# Mutating a nanobody against a PPOX class oxidoreductase

The target is a TIGR03618 family F420-dependent PPOX class oxidoreductase from Chloroflexota.

Target sequence: MTTLDDLDGLLGQNNVVVFTTFRRDGMPQQSLVTVGKMDGGLAFTTRSRNAKAYNLARDPRCAIMLVKPDNRGFAVLDGKAEVQGPHNSDAESLRLRLREVYRIAAGKEHPDWDEYDRVMLEQGRVAVLLRPDRIFARNA

Starting nanobody, numbered sequentially along its chain: QVQLVESGGGLVQVGGSLRLSCVVSGSSVSSIALGWYRQAPGKRREMVADIFWSGYTEYAGSVKGRFTISRDNAKKTSYLQMNNVKPEDTGVYYCRLVSFKSYWGQGTQVTVSS

Predicted starting complex, target first:
């Protein structure tokens, strides 16, 4: 069975991935997110007003699809998202979480953490973590 | 329910070494950092060291080069290695877990004697 660690090579080549949530009518909503490996899963940030944040608040089921740069292989991770935002987190903890997601996804420190914090607050950013229940991979 | 239990405190001579441990137990909400704080009598609780999931570490200026924070994810344990201790290192040391909020241990006393 494929593990999250088996995907390190693929994520190192491209960590912009397809993220899937489900609308009220059951149809998928898909978007691109930039992820990093965190705490047994894949994490990213998104604006609280984005469709994916709205869908996850109603239905935490989601999926991530990683595609090889040559488009000849892929991995799909599915499970339930853990979402951290102002509604369920204190401000200091959320600030630290958002910074940590940046470090992992970008692979570097932000050049101006005070500016980063201000922008994240202005955008109403939340942190999303998918610890997969299942990973399916082909030619990955 | 998350619980943090510190151990390893006690009396240590100036210039000596001491290793503090913090074991995390209970419900696992994802965490992004483990840390150590300390409070001397009549002073505010201050950060000593933090270690983040990415491996990023932060140290108070007064302990940099002397203290090292580490963690063992399998044992859900954070360690603070205190070397070359000074009298100003005396205080109650608290373990901190950062998740959706901070969780704190009960504290362990470190007393540096000459």
């Amino acid at each position: 069975m494929t593990t999250l660690d088996d995907l390190d090579g693929l994520l190192g080549q491209n960590n912009v991935v397809v993220f899937t949530t489900f609308r009220r009518d059951g149809m998928p909503q898909q978007s691109l997110v930039t992820v990093g490996k965190m705490d047994g899963g894949l994490a990213f940030t998104t604006r609280s007003r984005n469709a994916k944040a709205y869908n996850l608040a109603r239905d935490p089921r989601c999926a991530i699809m990683l595609v090889k740069p040559d488009n000849r292989g892929f991995a799909v991770l599915d499970g339930k998202a853990e979402v951290q935002g102002p509604h369920n987190s204190d401000a200091e903890s959320l600030r630290l979480r958002l910074r940590e997601v940046y470090r992992i996804a970008a692979g570097k420190e932000h050049p101006d953490w005070d500016e980063y914090d201000r922008v994240m607050l202005e955008q109403g950013r939340v942190a999303v973590l998918l610890r997969p229940d299942r990973i399916f991979a082909r030619n990955a | 329910q998350v619980q943090l239990v510190e151990s390893g405190g006690g009396l240590v001579q100036v210039g000596g070494s001491l290793r503090l441990s913090c074991v995390v137990s209970g419900s696992s909400v994802s965490s992004i950092a483990l840390g150590w704080y300390r409070q001397a009598p009549g002073k505010r609780r201050e950060m000593v060291a933090d270690i983040f999931w990415s491996g990023y570490t932060e140290y108070a200026g007064s302990v940099k080069g002397r203290f090292t924070i580490s963690r063992d994810n399998a044992k859900k344990t954070s360690y603070l290695q205190m070397n070359n201790v000074k009298p100003e290192d005396t205080g109650v040391y608290y373990c901190r877990l950062v998740s959706f909020k901070s969780y704190w241990g009960q504290g362990t006393q470190v007393t540096v004697s000459s």

Nothing here comes from an assay: all structures and effects on binding are a model's predictions.

## Aspartate in place of Phe52

What happens with aspartate in place of Phe52, in the binder's CDR2? The result is a large predicted loss. The phenyl ring rests against the target's helical Leu96 and Glu100, while the variant cannot be placed reliably. Aspartate probably both uncovers the leucine and repels the glutamate.

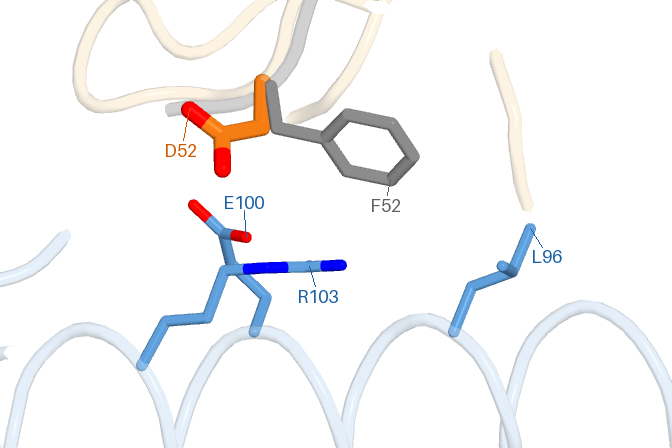
Aspartate (orange) in place of Phe52 (gray), overlaid on the earlier pose, with target Leu96, Glu100 and Arg103 in blue. Dashes in these pictures mark polar contacts in a single prediction; the discussion ignores those that don't recur across predictions.

## Aspartate in place of Ser31, histidine in place of Ser102

How does the binder fare with aspartate at 31 and histidine at 102? The pair is expected to hurt badly. Ser31 in CDR1 has a backbone hydrogen bond to target Asp39, and Ser102 in CDR3 only grazes the target. No dependable complex emerges. Repulsion from Asp39 is plausible, though neither mutation is tested alone.

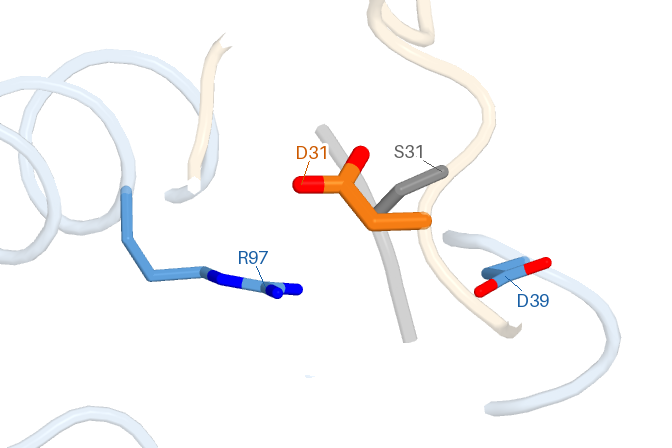
Aspartate in place of Ser31, overlaid on the earlier pose near target Asp39 and Arg97.

## Asparagine in place of Ser31, phenylalanine in place of Tyr56

What about asparagine at 31, with phenylalanine at 56 in CDR2? This is a predicted gain, and both mutations enter the baseline, the best design so far. Asn31 keeps the bond to target Asp39, and Phe56 still lies against target Arg103 and Glu109, so the tyrosine hydroxyl seems dispensable. Binder Ser30 loses its backbone hydrogen bond to target Arg97. These contacts do not explain the gain.

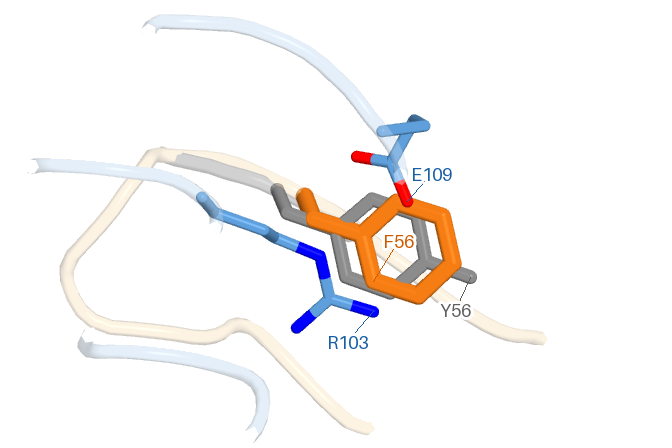
Phenylalanine in place of Tyr56, beside target Arg103 and Glu109.

## Leucine in place of Phe52 and Phe56

What does leucine do at both CDR2 positions? It brings a large predicted loss. The rings cover target Leu96, Glu100, Arg103 and Glu109, and without them the model finds no convincing arrangement. Leucine is also hydrophobic, which suggests that at least one site needs a broad, flat surface.

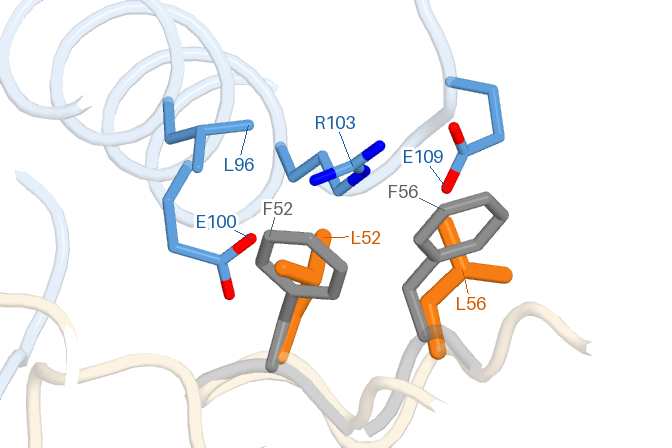
Leucines in place of Phe52 and Phe56, overlaid on the earlier pose with target Leu96, Glu100, Arg103 and Glu109.

## Proline in place of Val29, isoleucine in place of Asn31

How does CDR1 respond to proline at 29 and isoleucine at 31? Together they are expected to help, and both join the baseline. Position 29 now brushes target Glu82 instead of Asp39, while Ile31 keeps the backbone bond to Asp39. Binder Ser30 regains its backbone bond to target Arg97, though binder Ile32 leaves target Glu100. Proline and branched isoleucine both restrict a backbone, so either may steady the loop.

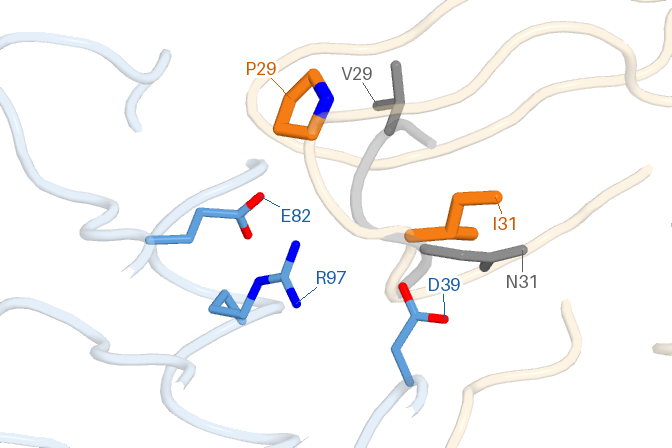
Proline in place of Val29 and isoleucine in place of Asn31, near target Asp39, Glu82 and Arg97.

## Tyrosine in place of Ser54, aspartate in place of Phe56

What if CDR2 carries tyrosine at 54 and aspartate at 56? The predicted loss is large. Ser54 hydrogen-bonds to target Glu100 through backbone and side chain, and nestles against target Arg103 and Ile104. The variant has no trustworthy placement. Tyrosine may crowd that site, while aspartate trades a ring for negative charge near target Glu109.

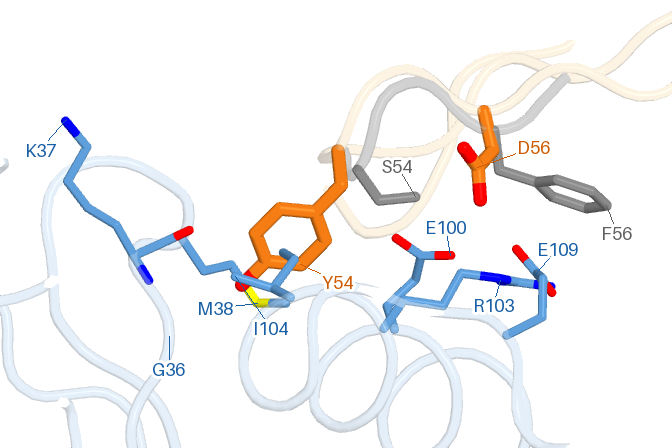
Tyrosine in place of Ser54 and aspartate in place of Phe56, overlaid on the earlier pose near target Glu100, Arg103, Ile104 and Glu109.

## Leucine in place of Ile31

Does it matter which isomer occupies binder position 31? It does: leucine is expected to hurt. The backbone bond to target Asp39 disappears, and Leu31 only skims the surface. Binder Ile32 trades target Leu96 for Glu100, and binder Ser54 slips off target Arg103. Moving the side chain's branch point seems to shift the loop and its neighbours.

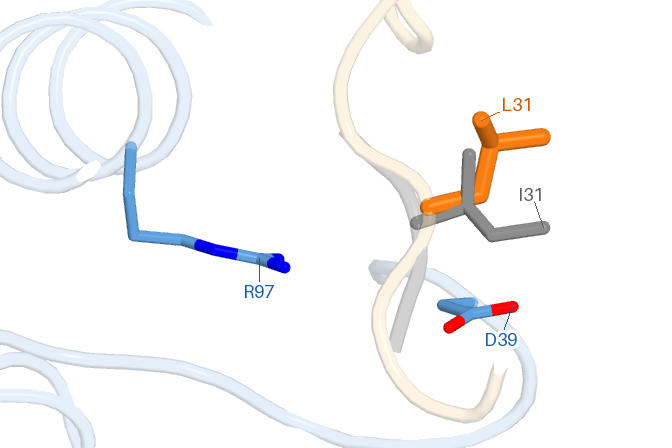
Leucine in place of Ile31, beside target Asp39 and Arg97.

## Asparagine in place of Ser54, aspartate in place of Phe56

What if aspartate at 56 is paired with asparagine at 54? This too is expected to hurt greatly. Ser54's bonds to target Glu100 and Phe56's packing against target Arg103 and Glu109 give way to an uncertain complex. Aspartate is the shared suspect in both pairings, but each also enlarges residue 54.

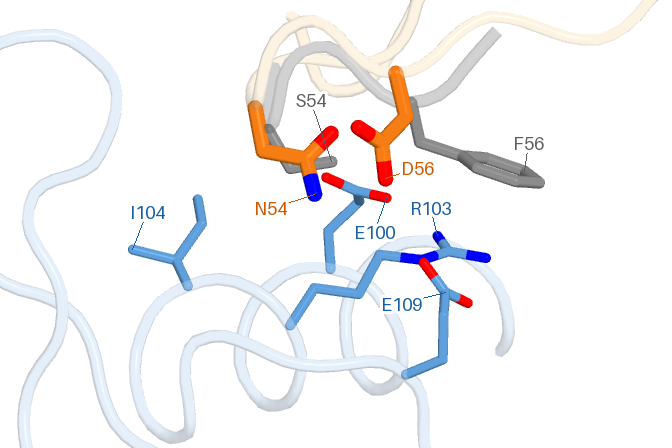
Asparagine in place of Ser54 and aspartate in place of Phe56, overlaid on the earlier pose with target Glu100, Arg103, Ile104 and Glu109.

## Isoleucine in place of Val98, glutamine in place of Phe100

How does CDR3 take isoleucine at 98 and glutamine at 100? A large predicted loss follows. Ile98 reaches target Leu96 as well as Ser93. However, Phe100 spreads over target Glu82, Val83, Gln84, Asn88 and Ser89, whereas glutamine packs only against Ser89, keeping the backbone bond to target Asp90. CDR1 also loses its bond to Glu82. The missing ring is the likelier cause, though it is not isolated.

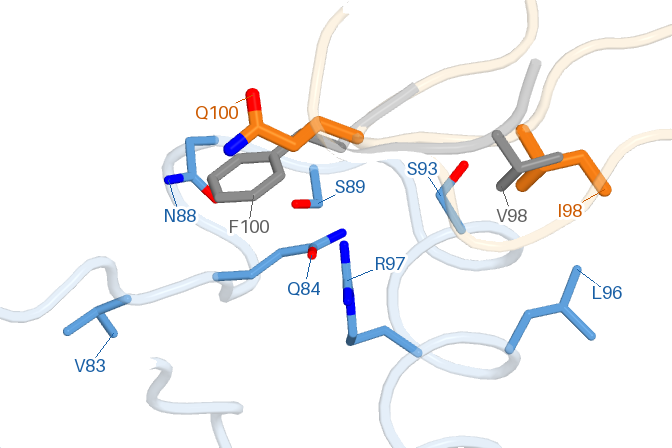
Isoleucine in place of Val98 and glutamine in place of Phe100, near target Val83, Gln84, Ser89, Ser93 and Leu96.

## Valine in place of Phe52, threonine in place of Val98

What comes of valine at binder position 52 and threonine at 98? They are expected to hurt severely. In the baseline, Phe52 meets target Leu96 and Glu100, and Val98 meets target Ser93; the variant's position is unresolved. Shrinking one side chain and making the other polar probably weakens packing along this helix.

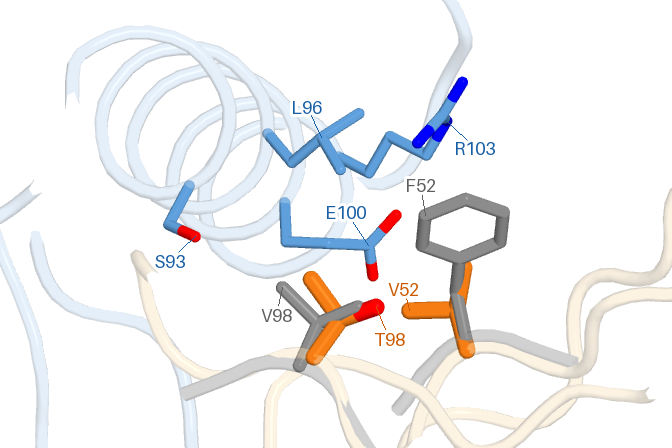
Valine in place of Phe52 and threonine in place of Val98, overlaid on the earlier pose near target Ser93, Leu96 and Glu100.

## Tyrosine in place of Ser54, glycine in place of Ser99

And tyrosine at 54, with glycine at 99 in CDR3? The outcome is a large predicted loss. The serines bond to target Glu100 and Gln84 respectively, and the model cannot settle on a complex without them. Bulk at 54, extra flexibility at 99, or both could be responsible.

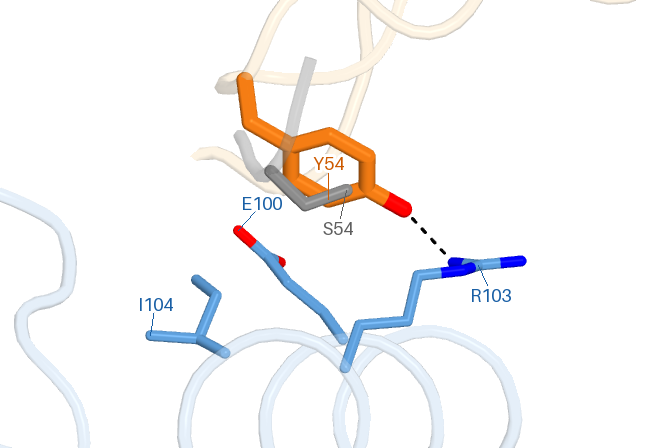
Tyrosine in place of Ser54, with target Glu100, Arg103 and Ile104.

## Serine in place of Pro29, tryptophan in place of Phe52

What do serine at 29 and a larger ring at 52 do for the binder? They are expected to hurt substantially. Yet Ser29 still brushes target Glu82, Trp52 still covers target Leu96 and Glu100, and binder Ile32 gains target Met38. The contacts leave this result unexplained.

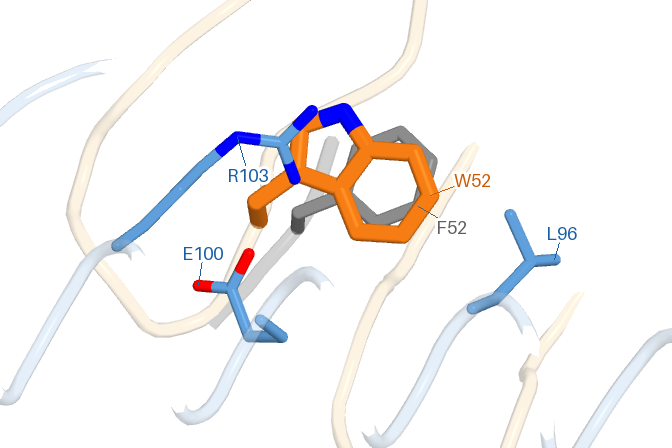
Tryptophan in place of Phe52, with target Leu96, Glu100 and Arg103.

## Aspartate in place of Ser28

Does a negative charge at 28 in CDR1 make a difference? Predicted binding is about level, and the baseline keeps serine. Neither residue makes lasting contact with the target. Binder Trp53 picks up target Lys37, while binder Ile31 loses its bond to target Asp39, suggesting that this bond alone is not decisive.

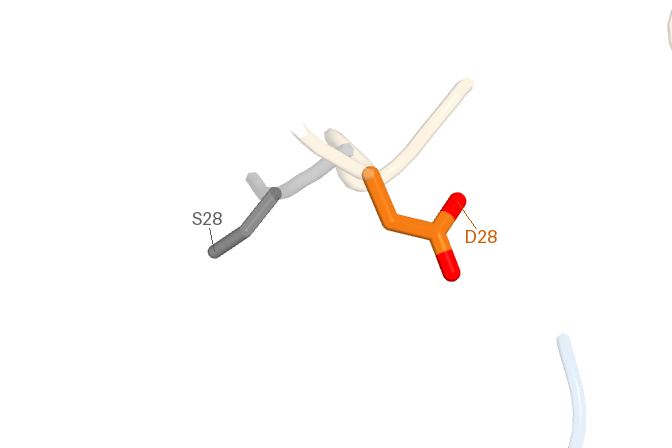
Aspartate in place of Ser28, with the old binder overlaid on the new pose and no target residue close enough to draw.

## Isoleucine in place of Pro29, leucine in place of Ile31

What if CDR1 has isoleucine at 29 and leucine at 31? That gives a large predicted loss. The baseline's light touch on target Glu82 and bond to target Asp39 yield to no reliable arrangement. Leucine alone is already expected to hurt, and removing proline may unsettle the loop further.

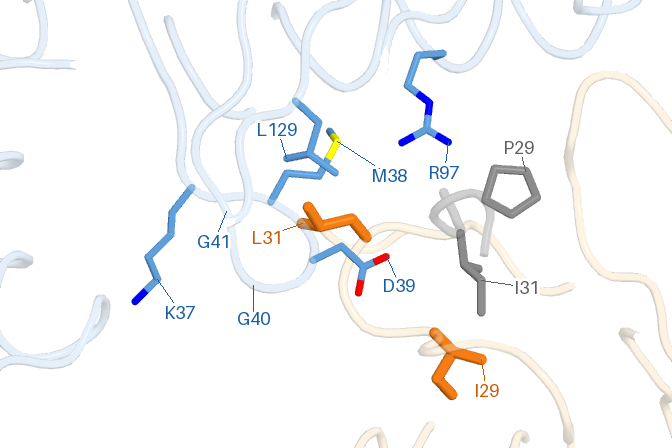
Isoleucine in place of Pro29 and leucine in place of Ile31, overlaid on the earlier pose near target Met38, Asp39 and Arg97.

## Aspartate in place of Ser99, leucine in place of Lys101

How do aspartate at 99 and leucine at 101 suit CDR3? The pair is expected to hurt considerably. Leu101 packs against target Ser89 and Asp90, where lysine hardly engages, but Asp99 loses the backbone bond to target Gln84. CDR1 also shifts, gaining a bond to target Arg131 and losing those to Glu82 and Asp39. Added negative charge may suit this acidic region poorly.

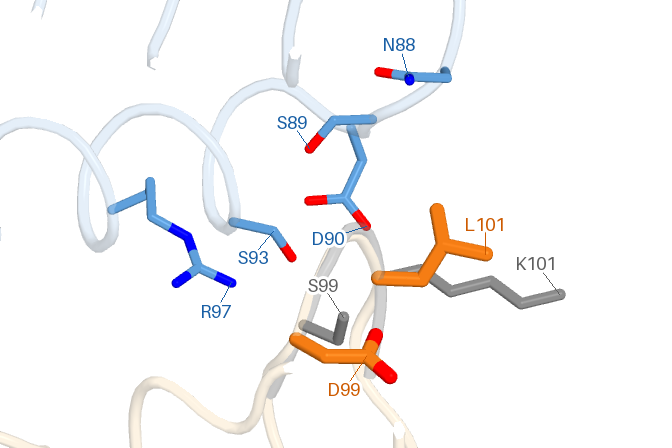
Aspartate in place of Ser99 and leucine in place of Lys101, near target Ser89, Asp90, Ser93 and Arg97.

## Lysine in place of Arg96

What changes with lysine at 96 in CDR3? Predicted binding scarcely moves, and arginine stays. Its salt bridge to target Glu92 vanishes, and lysine finds no stable partner. The bridge apparently contributes little, as is common when water competes for the charges.

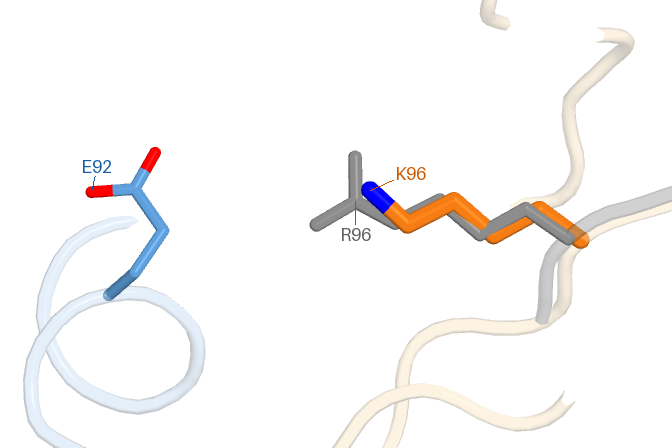
Lysine in place of Arg96, with target Glu92.

## Threonine in place of Ile32

What does threonine do at 32 in CDR1? It is expected to help, and it joins the baseline. Thr32 keeps isoleucine's packing against target Leu96 and Arg97, adds target Glu100, and hydrogen-bonds to Arg97, although binder Ser54 loses touch with target Ile104. Threonine likely suits this partly charged surface because it keeps a branched shape while offering a hydroxyl.

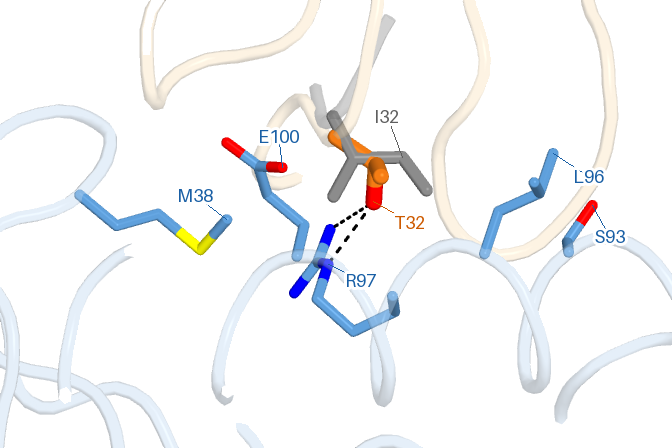
Threonine in place of Ile32, near target Leu96, Arg97 and Glu100.

## What this target wants from a binder

The best design, a large predicted gain over the start, carries Pro29, Ile31, Thr32 and Phe56, and its interface is modelled with confidence.

Its sequence: QVQLVESGGGLVQVGGSLRLSCVVSGSSPSITALGWYRQAPGKRREMVADIFWSGFTEYAGSVKGRFTISRDNAKKTSYLQMNNVKPEDTGVYYCRLVSFKSYWGQGTQVTVSS

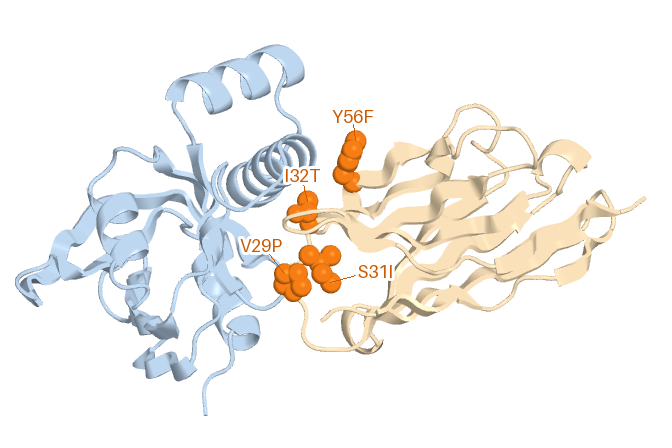
The whole final complex, with the target pale blue, the binder pale orange and side chains that differ from the start as orange spheres.

The predictions favor aromatic packing along the target's helix: binder Phe52 against Leu96 and Glu100, Trp53 against Glu100 and nearby Met38 and Asp39, and Phe56 against Arg103 and the loop residue Glu109. Among these rings, they favor a small serine at 54 bonding to target Glu100. In CDR3, they favor keeping Val98 on the helix, Ser99 bonded to target Gln84, and Phe100 across the target's strand and loop from Glu82 to Asp90.

In CDR1, the preferred arrangement combines Pro29 and Ile31 with small hydroxyl side chains at 30 and 32, both bonding to target Arg97. Binder positions 28 and 96 appear to tolerate the mutations tried.

The predictions disfavor aspartate at 52 and leucine at 31. On the less certain evidence of paired mutations, they also argue against other replacements for Phe52, enlarging Ser54, removing the rings at 56 or 100, and placing acids at 31, 56 or 99, near the target's own acidic residues.